Substitutions in a minibinder against a short chain dehydrogenase

The target was a short chain dehydrogenase from Mycobacteriaceae: MSQPAERVVLVSGAARGVGAAVAHRLADLDSHVVVNHRDHPGGTVEATVDSIATRFGRLDALVLDASGGLPFGTDAGQAMRVSRDEHRTLASLAMPLMSPGARIVFVTSHQAHFFPHKAVPKGYTAVAAGMRAGETALYAMRSQLGRHGIHLSVVSGDMIGVGHPSDELADAVVNAVTTPHPPGVVFLGGAEYLMTA

The starting design was an 88-residue minibinder: MSESQKFMQKASERRDKVLDRIFEKLGSDEKIDEYLEALIDKKDELAKIQEGDITEEDIELINYVIVELDGEKYVIPGPDAEDPDKYL

Predicted complex (target, then binder):
Amino acid sequence: MSQPAERVVLVSGAARGVGAAVAHRLADLDSHVVVNHRDHPGGTVEATVDSIATRFGRLDALVLDASGGLPFGTDAGQAMRVSRDEHRTLASLAMPLMSPGARIVFVTSHQAHFFPHKAVPKGYTAVAAGMRAGETALYAMRSQLGRHGIHLSVVSGDMIGVGHPSDELADAVVNAVTTPHPPGVVFLGGAEYLMTA
Amino acid sequence: MSESQKFMQKASERRDKVLDRIFEKLGSDEKIDEYLEALIDKKDELAKIQEGDITEEDIELINYVIVELDGEKYVIPGPDAEDPDKYL
């Protein structure tokens, strides 16, 4: 008997936006959802993983909101610390708790995924760059993840303002966590961004 | 899957193949981090190009972003690059 209805899922950046929508859906599916509050950086990632280890002894999925909920205008240093460094550290520290079949889902935008080849809205540049760096850092880990039986999925939506996740995006993330055959990369919504220079 | 989604999927796959070659050449996590920082620093250069009247040469710079690290040039193709292997 598997325990899919009792999944242990960590959702990073779940205070608002797509992370919050995903956390709500997974809780409705009887998952044990742990949320990571980014507002207090430094040691928070380690303490979160330690708490999961103590409370559950396993982690079945890690959902990473690539932006970490950072607003437009965030400086580049903070974007890199949140979107690359903390997410990479979370993945590394969580890996020993993750058994074969476990999932990492990285939630990004089309604009960040294809950064720097297309212009992004003013004020989004540092956040998009950090999200691209985080995605690429996780991609660089893919052989290590694969040896642990961990599947990395990237779910990308057309750029979303803070606090306005589409149901389609949240559903795709939940599907990547729960499906027997998780995708490598999923693009949701239109490609209006790619139609500009 | 829509045509635009198929386009993005193929562009992503082509980018990843180029990234694999770059990461193999860089050889370490430290060098990969340096590469990512250099790639991100291109944001200001490309933003200035896109603010002005875009020339044919500017389109090439957008479609084939060049990152220079330790005297080596690494080219990463964008989604609109006609030949993603043009410089490699």

All structures and binding effects here came from computation, not measurement.

The first trial was S12L+Q50T, and its predicted effect on binding was strongly unfavorable. On the binder's first helix, S12 had hydrogen-bonded to target H113 and rested against target F187. On its second, Q50 had bonded to the backbone of target A119. Leucine has no hydroxyl and threonine has a shorter reach, so both bonds may have suffered, but the variant could not be placed reliably.

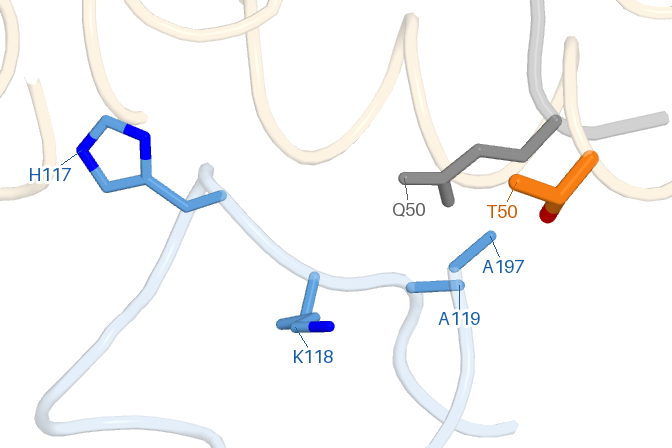
Q50T, overlaid on the earlier pose, with the old side chain gray, the new one orange, and target H117, K118 and A119 blue. In every panel, a dashed line is a polar contact in that particular model; the text goes by what most predictions agree on, which may be fewer bonds.

What S4V+D33Y produced in the next trial was much weaker predicted binding. Binder V4 found target L194 and M195, while binder Y33 lay against target R84 and R88, giving up the aspartate's salt bridge to R88. The first helix also shed some packing. Perhaps the new contacts could not repay those losses.

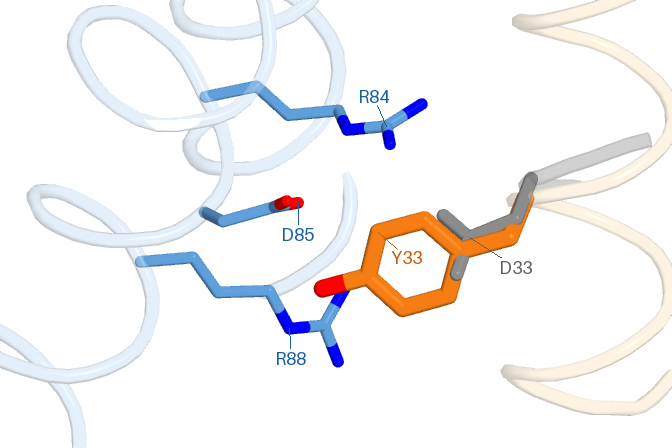
D33Y beside target R84, D85 and R88.

With F7S+L19M in place, predicted binding stayed about level. Binder position 7 let go of target L194, and position 19 left target Y139 to graze R132 and T136. New hydrogen bonds elsewhere may have compensated. The starting sequence remained the working design.

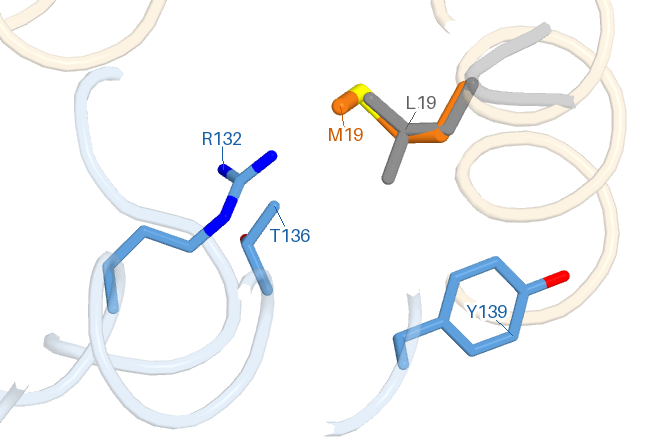
L19M near target R132, T136 and Y139.

Then came R15V+L39P, and the computed verdict was a large loss. Binder R15 had bonded to the backbone of target H113 and paired with target E135, while binder L39 had touched target P116. No dependable pose emerged. Valine cannot make those polar contacts, and proline tends to break a helix, so either could have been responsible.

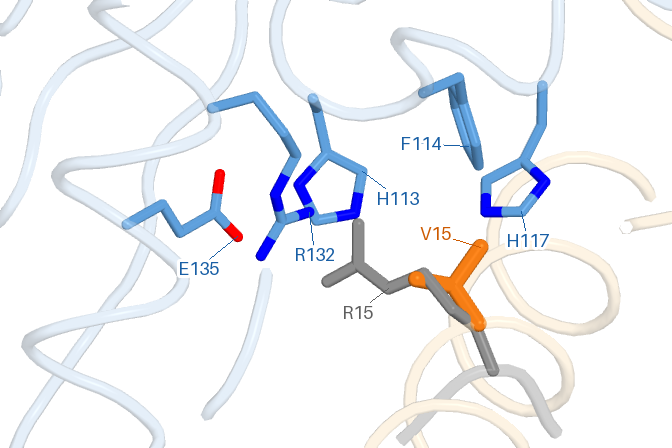
R15V among target H113, R132 and E135.

The binder was next changed by S12V+D33L, and what followed was a severe impairment of modelled binding. The variant's position was uncertain, but its new side chains could supply neither the hydrogen bond to target H113 nor the salt bridge to target R88. Both binder positions had now fared badly twice, always alongside another substitution.

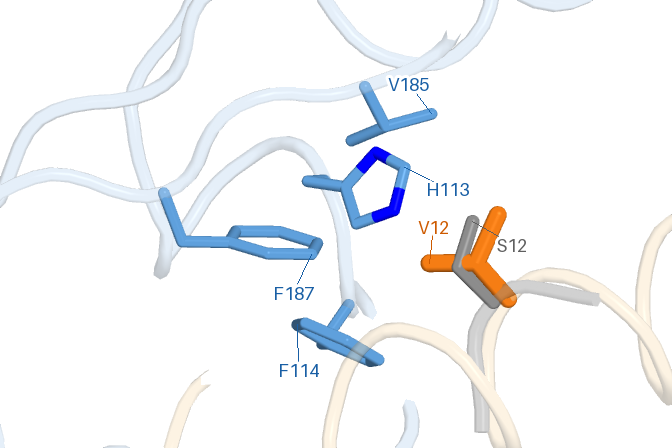
S12V with target H113, F114 and F187.

With M8Q+I76L applied, binding was expected to be greatly reduced. Binder M8 had nestled among target H110, F114, F187, A191 and L194, whereas binder I76 had only brushed the surface. A polar amide probably suited that largely hydrophobic patch poorly, though there was no trustworthy pose to check, and I76L may have contributed.

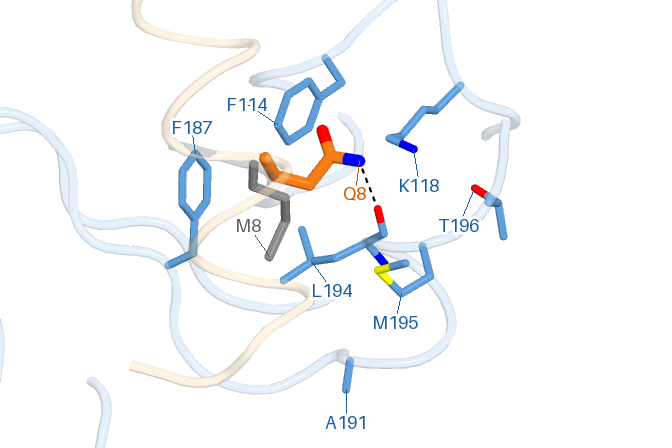
M8Q amid target F114, F187, A191 and L194.

For I32V+P77R, the predicted effect was strongly unfavorable. Binder I32 had leaned on target A140, and the backbone of binder P77 had bonded to target H117. The complex became too uncertain to interpret. Valine may have fallen short of the alanine, or losing proline may have loosened the binder's second strand.

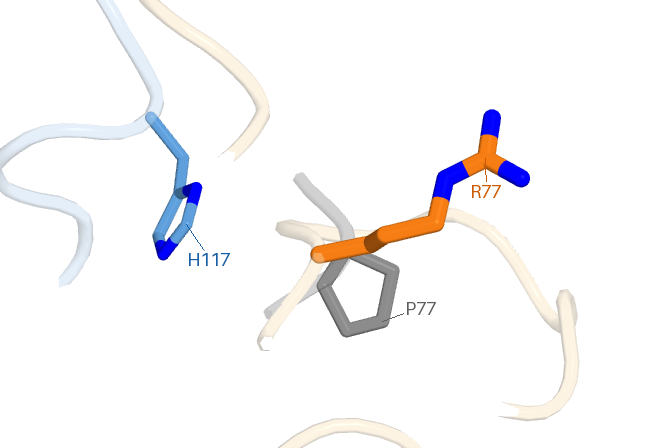
P77R next to target H117.

What D20F+P79L produced was far weaker computed binding. Binder F20 still lay against target Y139, but lacked the aspartate's hydrogen bond to it and salt bridge to target R142. Binder L79 kept the proline's partners and added target L194, while binder Q50 and I62 lost hydrogen bonds. Hydrophobic contact seemed a poor exchange for these polar links.

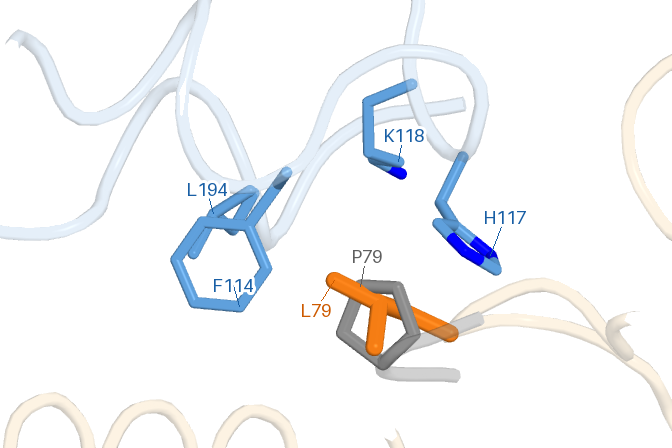
P79L with target F114, H117 and L194.

With L46F+D80Y in place, predicted binding rose, and this became the working design. Binder F46 sat against target P116, as the leucine had. In a binder loop, position 80 traded its salt bridge with target K118 for hydrogen bonds to the backbone of target L194 and M195, plus contact with T196 and A197. Tyrosine's longer reach offered a plausible explanation, but the trial did not separate the two substitutions.

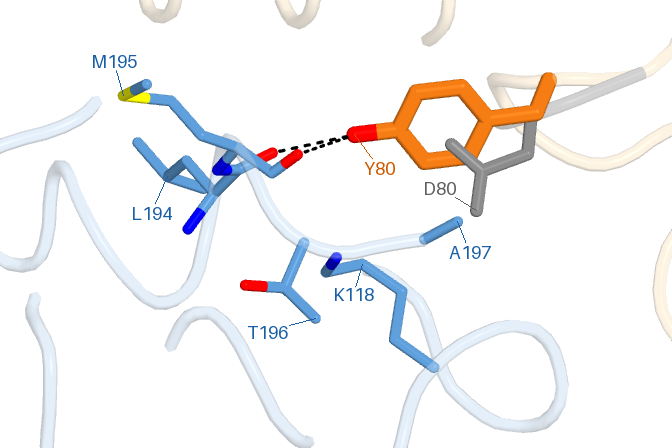
D80Y alongside target K118, L194, M195, T196 and A197.

On that background came F46L+I76L, and the computed verdict was a large loss. Neither leucine held a steady contact, binder I62 lost target H117, and binder V65 lost target P116. Leucine had occupied position 46 at the start, so suspicion fell on I76L, which may have disturbed how the binder supported this region.

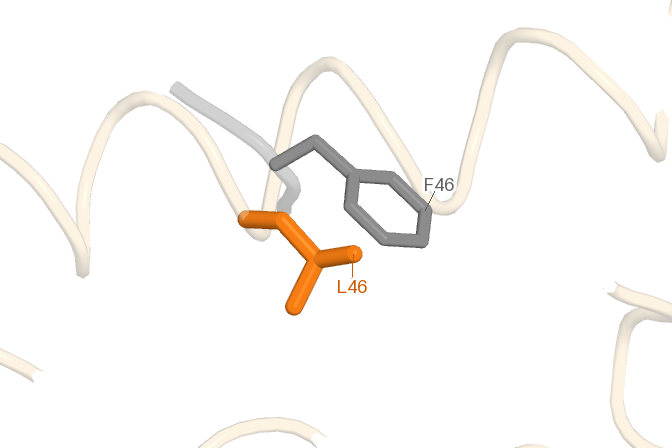
F46L, with the earlier binder overlaid on the new pose.

The working design was then changed by I40L+K43M. What followed was a large enhancement of predicted binding, and both substitutions were carried forward. On the binder's second helix, L40 kept target M80 and A133 and exchanged A129 for R81 and R84. Binder M43 kept target F115 and moved from A76 and T125 to P116, A129 and R132. An uncharged, flexible chain plausibly suited these nonpolar residues and the nearby arginine better than lysine did, though the credit belonged to the pair.

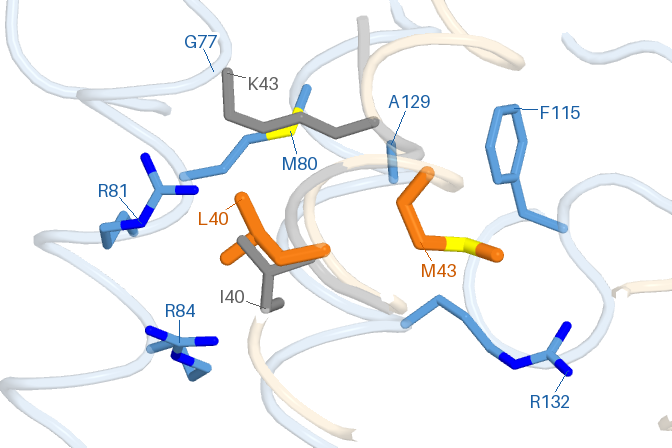
I40L+K43M, with the earlier binder overlaid on the new pose, near target M80, R81, R84, F115, A129 and R132.

With E37L+P77I applied, binding was expected to drop sharply. Binder E37 had formed salt bridges with target R81 and R84, and leucine merely rested against R84. Binder position 77 only skimmed target H117 before and after. Lost charge pairing was the likelier cause, although a structural role for the proline remained possible.

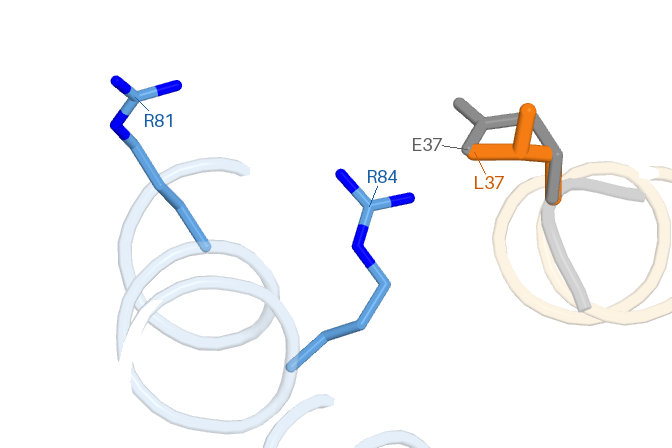
E37L facing target R81 and R84.

For F46L+I62F, the predicted effect was essentially null, and the working design stood. Binder L46 retained target F115 and P116. Binder F62 lost target P116 but kept its backbone hydrogen bond to H117, a bond that needs no particular side chain. This tolerance of F46L again suggested that I76L had caused the earlier trouble, although the background now differed.

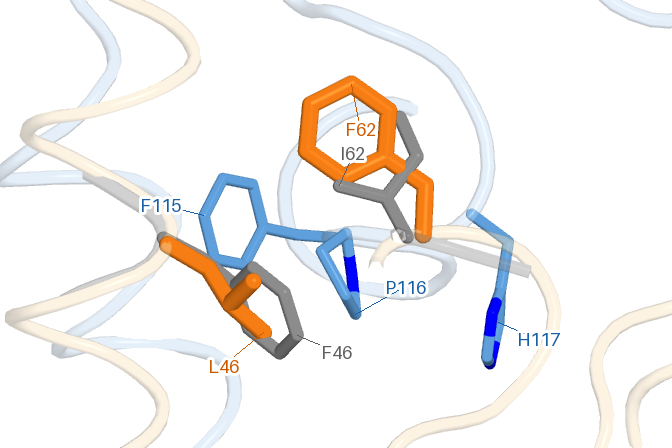
F46L+I62F around target F115, P116 and H117.

What F23L+L40F produced was nearly unaltered modelled binding, and the pair was not kept. Binder L23 covered target Y139 and A140 just as phenylalanine had. Binder F40 kept target R84 and A133, lost M80 and R81, and gained A137. Both sites apparently accepted different hydrophobic shapes. Binder R15 also lost its salt bridge to target E135, hinting that this link was dispensable here.

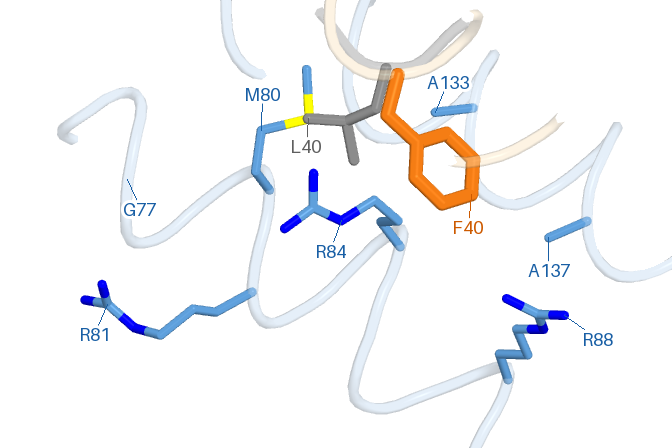
L40F among target M80, R81, R84, A133 and A137.

With I62F+Y80D in place, predicted binding stayed roughly level, leaving the working design unchanged. Binder F62 touched target H117 but lost the backbone bond and the contact with P116. Binder D80 only grazed the target, without tyrosine's hydrogen bond to L194. Binder Q50 and P79 gained contacts with target K122 and F114, respectively, which may have compensated. Tyrosine at position 80 thus seemed optional in this setting.

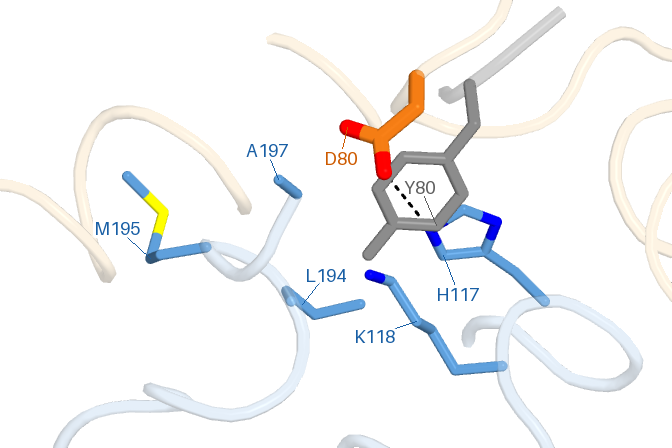
Y80D near target H117, K118 and L194.

The best design overall carried I40L+K43M+L46F+D80Y and was predicted to bind far better than the start: MSESQKFMQKASERRDKVLDRIFEKLGSDEKIDEYLEALLDKMDEFAKIQEGDITEEDIELINYVIVELDGEKYVIPGPYAEDPDKYL

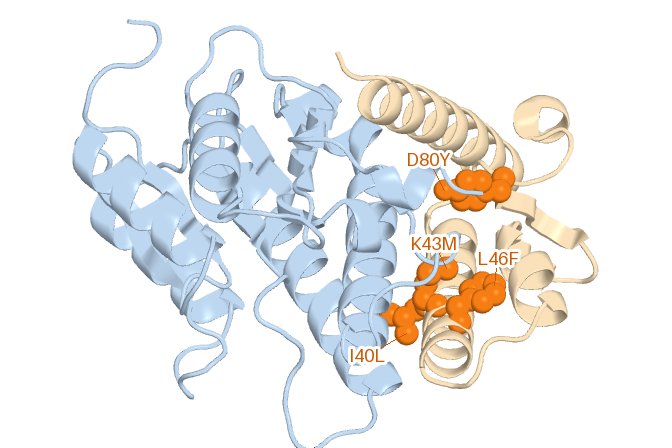
The final complex, with the target pale blue, the binder pale orange, and the side chains of I40L+K43M+L46F+D80Y as orange spheres.

So what did this target want? Since substitutions always came in pairs, each positional lesson was an inference. On the binder's first helix, the predictions favored hydrophobic M8 against target F114 and F187, small polar S12 and long polar R15 for target H113, and acidic D20 for target Y139 and R142. On the second helix, they favored acids at 33 and 37, facing target R88, R81 and R84, followed by hydrophobic side chains at 40 and 43, where leucine and methionine together gave the largest gain.

The predictions allowed some choice among hydrophobic residues at binder positions 23, 40, 46 and 62, and tolerated changes at 7, 19 and 80. They went against variants that replaced the polar anchors with hydrophobic residues, made position 8 polar, put proline in the second helix, or altered binder I76 and P77. Overall, they favored refining the hydrophobic fit near target M80, F115 and P116 while keeping the surrounding polar partnerships.